The starting design is a 93-residue helical minibinder that rests its third through sixth helices, and the loop joining the last two, against a GCN5-related N-acetyltransferase from Sphingomonas.

Target sequence: MINHDGFPTQAPAFAGVHHEGARMSPRTDDRTALEAAWLHLTRVELPALAAEREWPVRADHCFQRILLDHAVNGRWYDHIADRPAYRHLDAVRLAAAIALGRDVIAGRADLAALNRQSLRWRGK

Starting binder sequence: PDFSDLTEEGVEKLAEEIFKLAEEKGISPVEAAARYAKKVLEDLADQDEKLFKKFLRLLKEKVKGDPEVLEKLAEFFDKYLQVSPETFYSYIQ

The predicted pose of the binder on its target:
Amino acid sequence: MINHDGFPTQAPAFAGVHHEGARMSPRTDDRTALEAAWLHLTRVELPALAAEREWPVRADHCFQRILLDHAVNGRWYDHIADRPAYRHLDAVRLAAAIALGRDVIAGRADLAALNRQSLRWRGK
Amino acid sequence: PDFSDLTEEGVEKLAEEIFKLAEEKGISPVEAAARYAKKVLEDLADQDEKLFKKFLRLLKEKVKGDPEVLEKLAEFFDKYLQVSPETFYSYIQ
């Protein structure tokens, strides 16, 4: 709802559904929702768990580094030219970065291992 | 200056050079960082959180804690390095 501010694409309505004025597609609303989910995930959800889970990083930019690196398979600074980065990554990769972060929360992905790979792309 | 060997001494020089360039060019320290040090700051934030915190604290010292300048620095680091304002202010305590 709040995350549906967006830019236009045309979305068809089903028969019998209200024509609630969405002449423009909610595609741009989808982008806004992805960006909001990204910021909430990396600035609120992951940092809140870091101490309890004993993760090697705790700060929002570190979680963004890890997840963006895996979305681009490399050091994200080298793959995303414009800033802020999350606004200039394609929706498929941004959604994948978000999904990976949710896998970390759920325990399905190992944050420490992801962090080691992120650092390895930086020559560490 | 060569910042590929990120050290405490190198971080001190980086902070000093940003402010020197700002003065020489008649621009804000934020604009100097954006024009001349962006790639080095990306490397610093990637490689060593302790040195990055030290660098940010040196910036705070150089602006004498001016809250208006600190706010613009926070906006710069948010935009270019994805460091939230909350984290920025936590780091410079």
């Amino acid at each position: 709802m709040i995350n549906h501010d967006g830019f236009p694409t045309q979305a068809p309505a089903f028969a019998g559904v209200h024509h609630e004025g969405a002449r423009m597609s909610p595609r741009t609303d989808d982008r806004t929702a992805l960006e909001a989910a990204w910021l909430h995930l990396t600035r609120v959800e992951l940092p809140a768990l870091a101490a309890e889970r004993e993760w090697p990083v705790r700060a929002d930019h570190c979680f963004q580094r890890i997840l963006l690196d895996h979305a681009v398979n490399g050091r994200w600074y080298d793959h995303i030219a414009d800033r802020p980065a999350y606004r200039h990554l394609d929706a498929v990769r941004l959604a994948a970065a978000i999904a990976l972060g949710r896998d970390v929360i759920a325990g399905r992905a190992d944050l420490a291992a992801l962090n080691r790979q992120s650092l390895r792309w930086r020559g560490k | 200056p060569d910042f590929s060997d990120l050290t405490e001494e190198g971080v001190e020089k980086l902070a000093e050079e940003i402010f020197k360039l700002a003065e020489e060019k008649g621009i804000s320290p934020v604009e100097a960082a954006a024009r001349y040090a962006k790639k080095v700051l990306e490397d610093l934030a990637d490689q060593d959180e302790k040195l990055f915190k030290k660098f940010l604290r040196l910036l705070k010292e150089k602006v004498k804690g001016d809250p208006e300048v600190l706010e613009k620095l926070a906006e710069f680091f948010d935009k270019y390095l994805q460091v939230s304002p909350e984290t920025f202010y936590s780091y410079i305590q």

On the binder's third helix, E42 and D46 lie against target Y77, while D43 and D46 form salt bridges with target R75 and R122. On the fifth, D78 pairs with target R43, and K79 and Y80 lean on target R83. Binder Q82 nestles among target Q64, W76 and P84. Binder S84 and T87 hydrogen-bond to target D60, and binder F52, V83 and Y91 gather around target H61. Every structure and effect on binding here comes from computation, not experiment.

Problem: Round 1 puts Q82E into the binder's loop. What does adding a charge without changing size do?

Solution: Predicted affinity falls, and the starting design remains the running best. The glutamate keeps touching target Q64 and gains hydrogen bonds to the backbone of target A85 and Y86, but leaves W76 and P84. Those bonds may not repay the cost of taking a charge out of water.

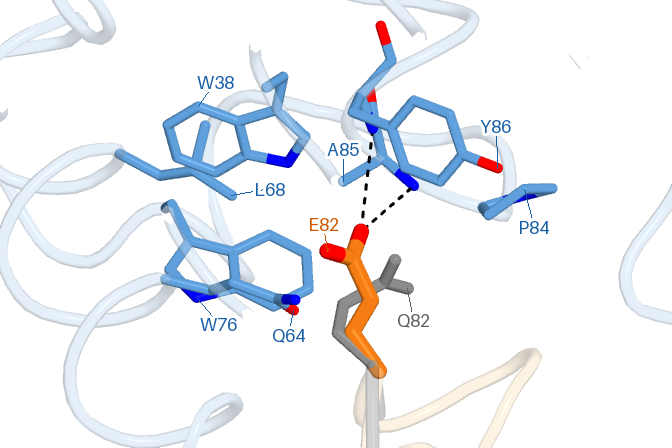
Q82E near target Q64, W76 and A85, with the old side chain gray, the new one orange and target residues blue. Dashes in these pictures mark polar contacts in a single prediction; the text goes by what most predictions agree on, which may be fewer bonds.

Problem: How does Y80G+Y91K, replacing tyrosines in the fifth and sixth helices, fare in round 2?

Solution: This is expected to be a much weaker binder and is dropped. Glycine hardly reaches target R83, and lysine loses the tyrosine's hydrogen bond and close fit to target H61. Binder K79 and Q82 also lose contact with target R83 and P84, respectively. Either missing ring could be responsible.

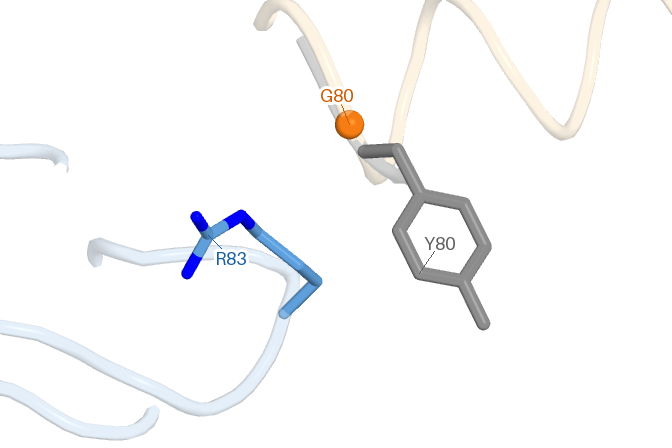
Y80G beside target R83.

Problem: Round 3 tries Q47G, in the loop after the third helix. Does removing this side chain matter?

Solution: Predicted affinity rises, and Q47G is carried forward. Both residues merely graze target K124, so the contacts do not explain the gain. Glycine may let the loop bend more comfortably.

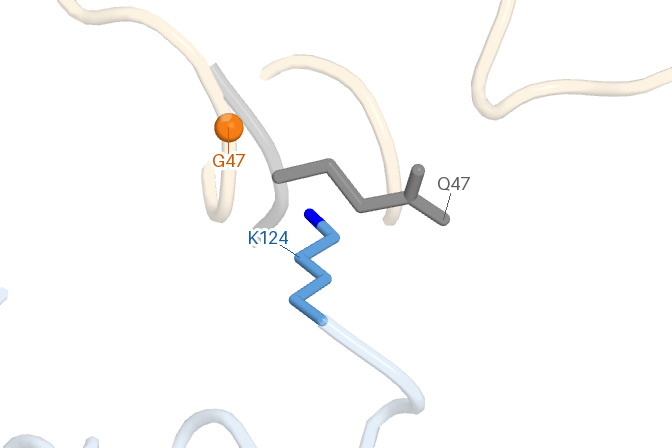
Q47G beside target K124.

Problem: With G47 in place, what does Q82E do in round 4?

Solution: Predicted affinity is far lower, so glutamine stays. The glutamate retains target W76, adds Q64 and bonds to the backbone of A85, but gives up P84. Again a hydrogen bond appears without a benefit, consistent with a site that disfavors negative charge.

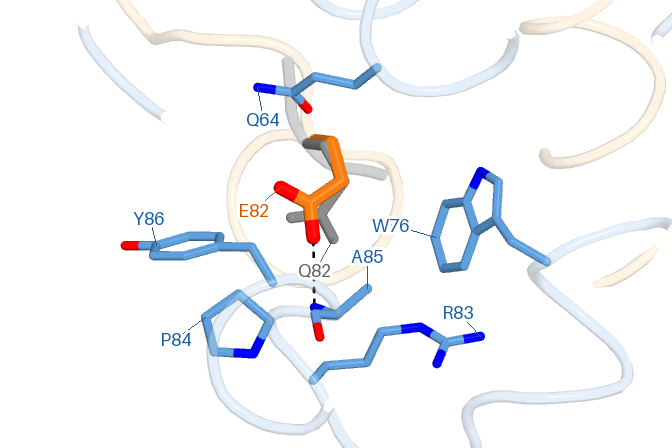
Q82E among target Q64, W76, P84 and A85.

Problem: Round 5 lengthens a third-helix side chain with A45R. What follows?

Solution: Predicted affinity falls sharply, and the running best is unchanged. Arginine settles against target H61, which alanine only brushed. However, binder E42 and D43 lose their salt bridges to target R75, and binder D46 no longer lies against target Y77. The new contact seems to cost more along the helix than it returns.

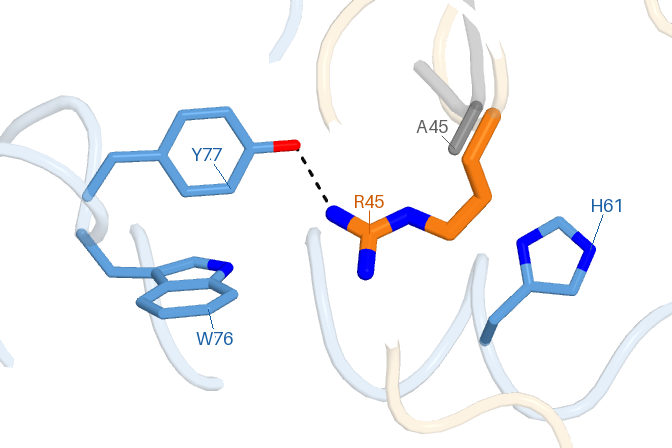
A45R with target H61, W76 and Y77.

Problem: What comes of round 6, where P1Q+E42P changes the binder's first residue and its third helix?

Solution: The pair is expected to give a stronger binder and joins the running best. Position 1 has no lasting target contact either way. P42 stays against target Y77 but gives up the glutamate's salt bridges to target R75 and R83. Binder D46 also leaves target Y77, and the backbone of binder Y80 loses a hydrogen bond to target R83. These losses do not explain a gain. Proline's rigid ring may suit the aromatic neighbor, but neither replacement is tested alone.

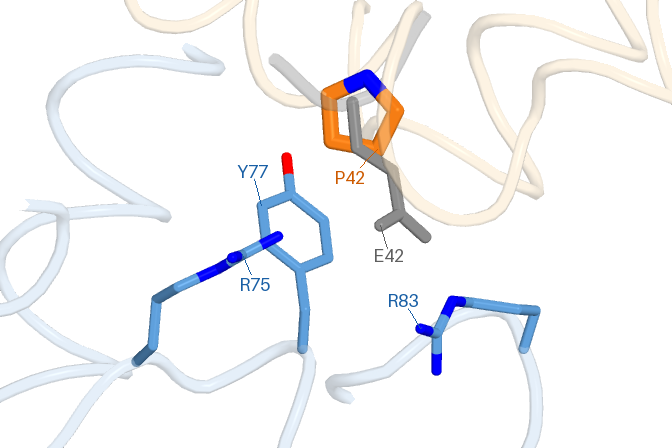
E42P with target R75, Y77 and R83.

Problem: Round 7 makes T87N in the sixth helix. Are these small polar residues interchangeable?

Solution: Predicted affinity is much lower, and threonine is kept. Asparagine touches target D60 without reproducing the hydroxyl's hydrogen bond, and binder Y91 loses its bond to target H61. New backbone bonds from binder A45 and S84 to target H61 and D60 apparently cannot compensate.

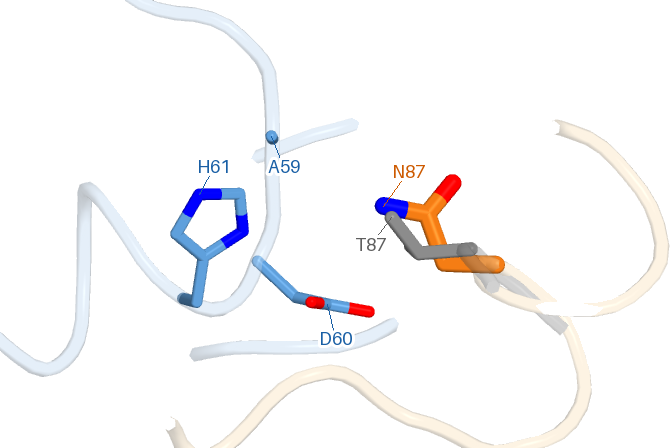
T87N near target A59, D60 and H61.

Problem: What is the effect of neutralizing a binder loop lysine with K39Q in round 8?

Solution: Predicted affinity is about the same, and the replacement is not adopted. Lysine sits near the similarly charged target R75, whereas glutamine finds no stable partner. Any repulsion relieved is probably mild.

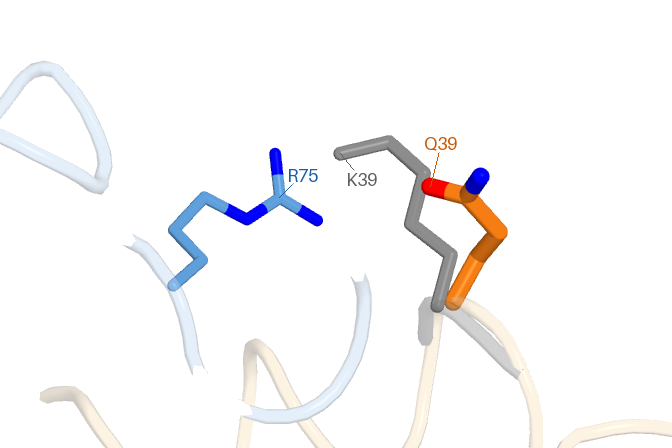
K39Q beside target R75.

Problem: Round 9 alters the third and fifth helices with P42I+Y80Q. Which way does the prediction move?

Solution: A weaker binder is expected, so neither is kept. Isoleucine preserves the contact with target Y77, but glutamine only skims target R83 and W76, and binder D43 loses its salt bridge to target R75. Binder D46 and Q82 gain contacts with target R65 and Y86, respectively. As in round 2, the ring at 80 may matter, though its share is not isolated.

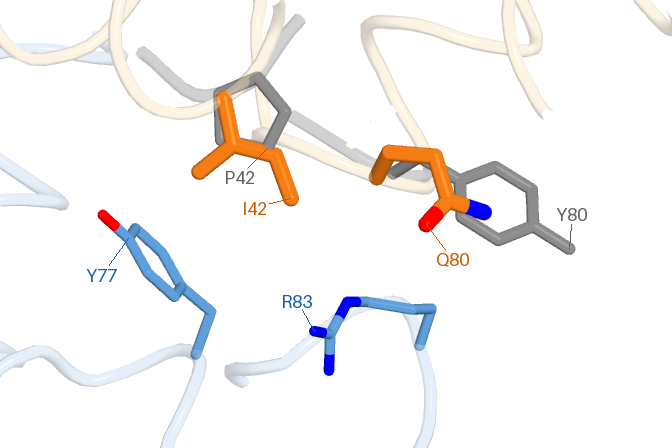
P42I+Y80Q with target Y77 and R83.

Problem: In round 10, Y91Q trades a sixth-helix ring for an amide. What happens?

Solution: Predicted affinity falls steeply, and tyrosine stays. Glutamine makes no persistent contact, while tyrosine offered target H61 both a broad surface and a hydrogen bond. Bonds gained from binder A45 to target H61, and from binder E49 to the backbone of target R58 and A59, seem poor substitutes.

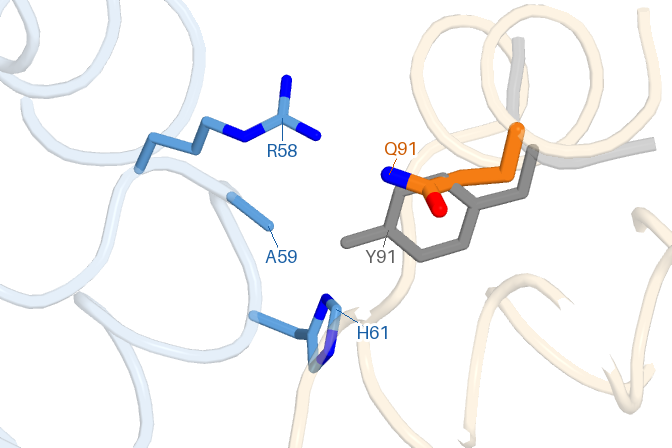
Y91Q near target R58, A59 and H61.

Problem: How does the fifth helix respond to D78N+L81F in round 11?

Solution: Predicted affinity is essentially unchanged, and the running best stands. Asparagine turns the salt bridge with target R43 into a hydrogen bond, and phenylalanine meets target Y77 as leucine did. Binder D46 also regains target Y77. The replacements may each be tolerated, or their effects may cancel.

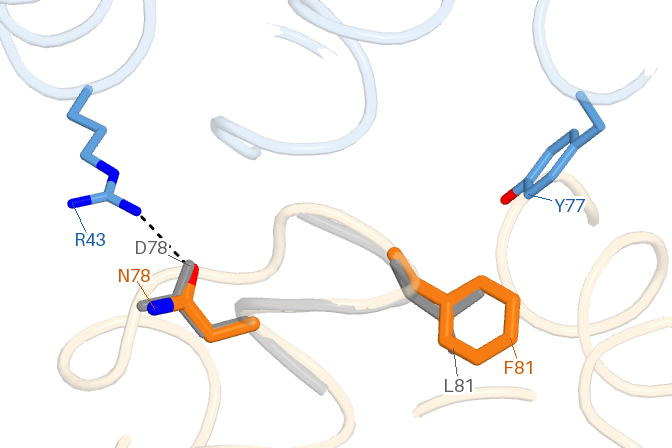
D78N+L81F with target R43 and Y77.

Problem: Round 12 tries Q82T. What does a shorter, uncharged side chain do in this loop?

Solution: Predicted affinity holds about level, and Q82 remains. Threonine keeps target Q64 and W76 while losing P84. Losing that contact is therefore unlikely to be the whole reason glutamate fared poorly, which points again to charge.

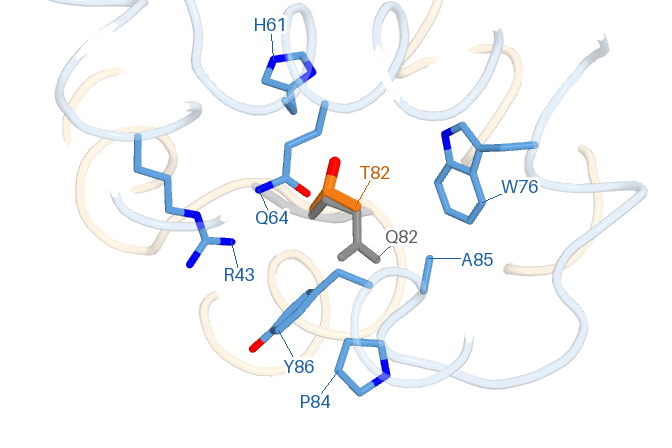
Q82T among target Q64, W76 and P84.

Problem: What does D43L+K79R, in the third and fifth helices, bring in round 13?

Solution: Predicted affinity is lower, and the pair is discarded. Leucine keeps the backbone hydrogen bond to target K124 but cannot form the salt bridge to target R75. Arginine rests on target R83 as lysine did. The missing bridge is a plausible cause, although K79R could contribute.

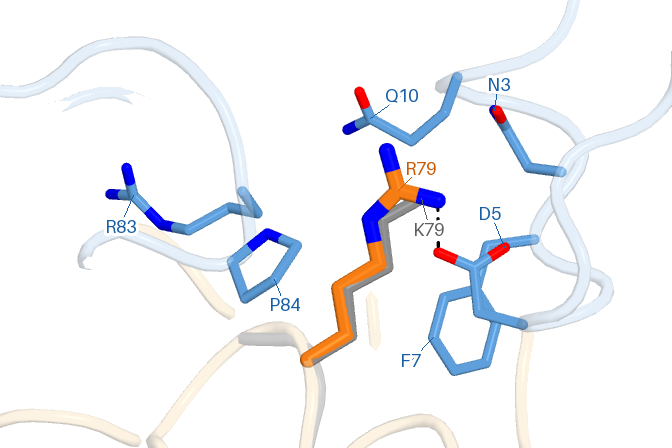
K79R near target R83 and P84, with the old binder laid onto the new pose.

Problem: Round 14 returns to A45R, now alongside P1Q+E42P. What is the result?

Solution: Predicted affinity is higher, and A45R enters the running best. Arginine again lies against target H61, this time near the positive charge of target R122. Binder F52 leaves target H61, but binder D43 gains a hydrogen bond to target Y77 and binder K79 reaches target P84. Unlike in round 5, binder D43 keeps its bridge to target R75. Perhaps the nearby proline helps the helix accommodate arginine.

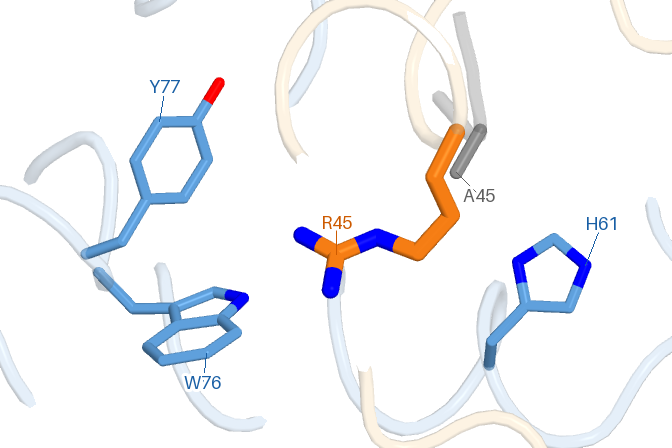
A45R beside target H61, W76 and Y77.

Problem: How does Q82E behave in round 15, with R45 present?

Solution: A far weaker binder is expected, and glutamine is retained. Both residues touch target W76 and P84 and bond to the backbone of A85, so charge is again the likely difference. Elsewhere, binder D43 loses its bond to target Y77 as the backbone of binder Y80 gains one, and binder Y91 loses its close fit to target H61.

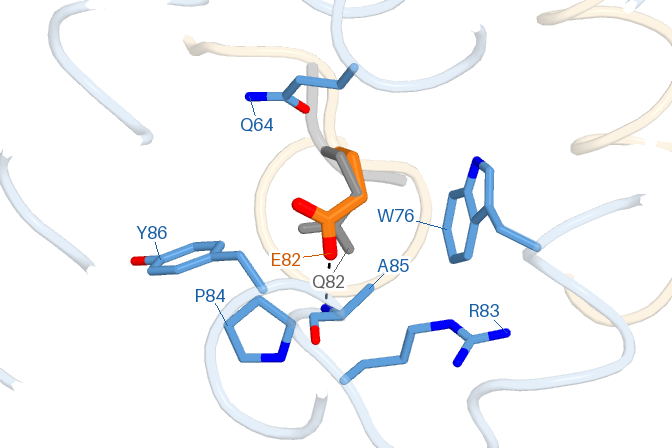
Q82E near target W76, P84 and A85.

Problem: Round 16 adds acids to the binder's loops with Q1D+K39D. How do they fare against this arginine-rich site?

Solution: Predicted affinity falls a long way, and both are rejected. Neither aspartate holds a target contact, so removing the like charge near target R75 creates no salt bridge there. Binder D46 gains one with target R65, but binder Q82 loses its bond to target A85 and binder Y91 fits less closely against target H61. The harm may be indirect and cannot be assigned to either replacement.

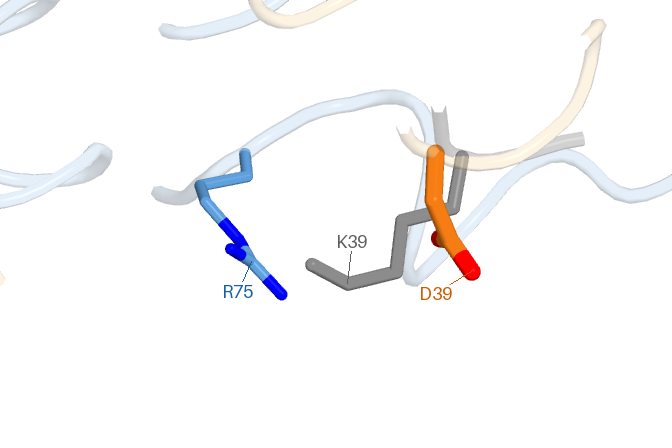
K39D beside target R75.

The best design overall comes from round 14 and carries P1Q+E42P+A45R+Q47G. Its predicted affinity is far higher than the starting design's, and its interface is modelled with confidence.

Final binder sequence: QDFSDLTEEGVEKLAEEIFKLAEEKGISPVEAAARYAKKVLPDLRDGDEKLFKKFLRLLKEKVKGDPEVLEKLAEFFDKYLQVSPETFYSYIQ

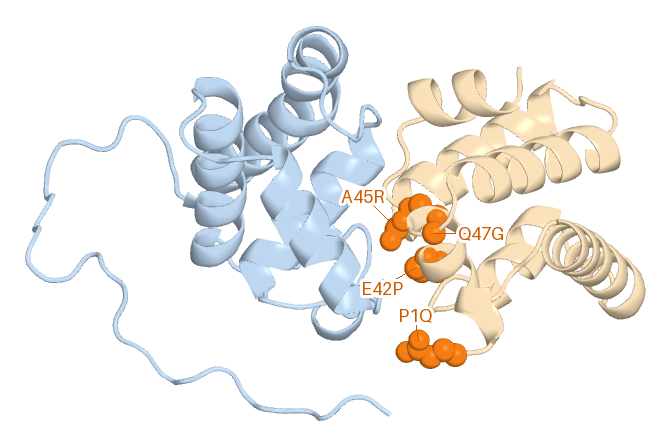
The final complex, with the target pale blue, the binder pale orange and side chains that differ from the start as orange spheres.

Against this target, the predictions favor a binder that holds target D60 with small hydroxyl side chains at 84 and 87, and target H61 with tyrosine at 91. They favor a neutral residue at binder 82, glutamine or threonine, beside target W76, and probably a ring at binder 80 against target R83. Acids at binder 43, 46 and 78 meet target R75, R122 and R43, though an amide at 78 is tolerated alongside L81F. Glycine suits binder 47, and arginine at 45 helps only in the design that also carries P1Q+E42P. The changes to avoid are glutamate at 82, asparagine at 87, loss of the tyrosine at 91, and acids added together at 1 and 39, where they find no partner.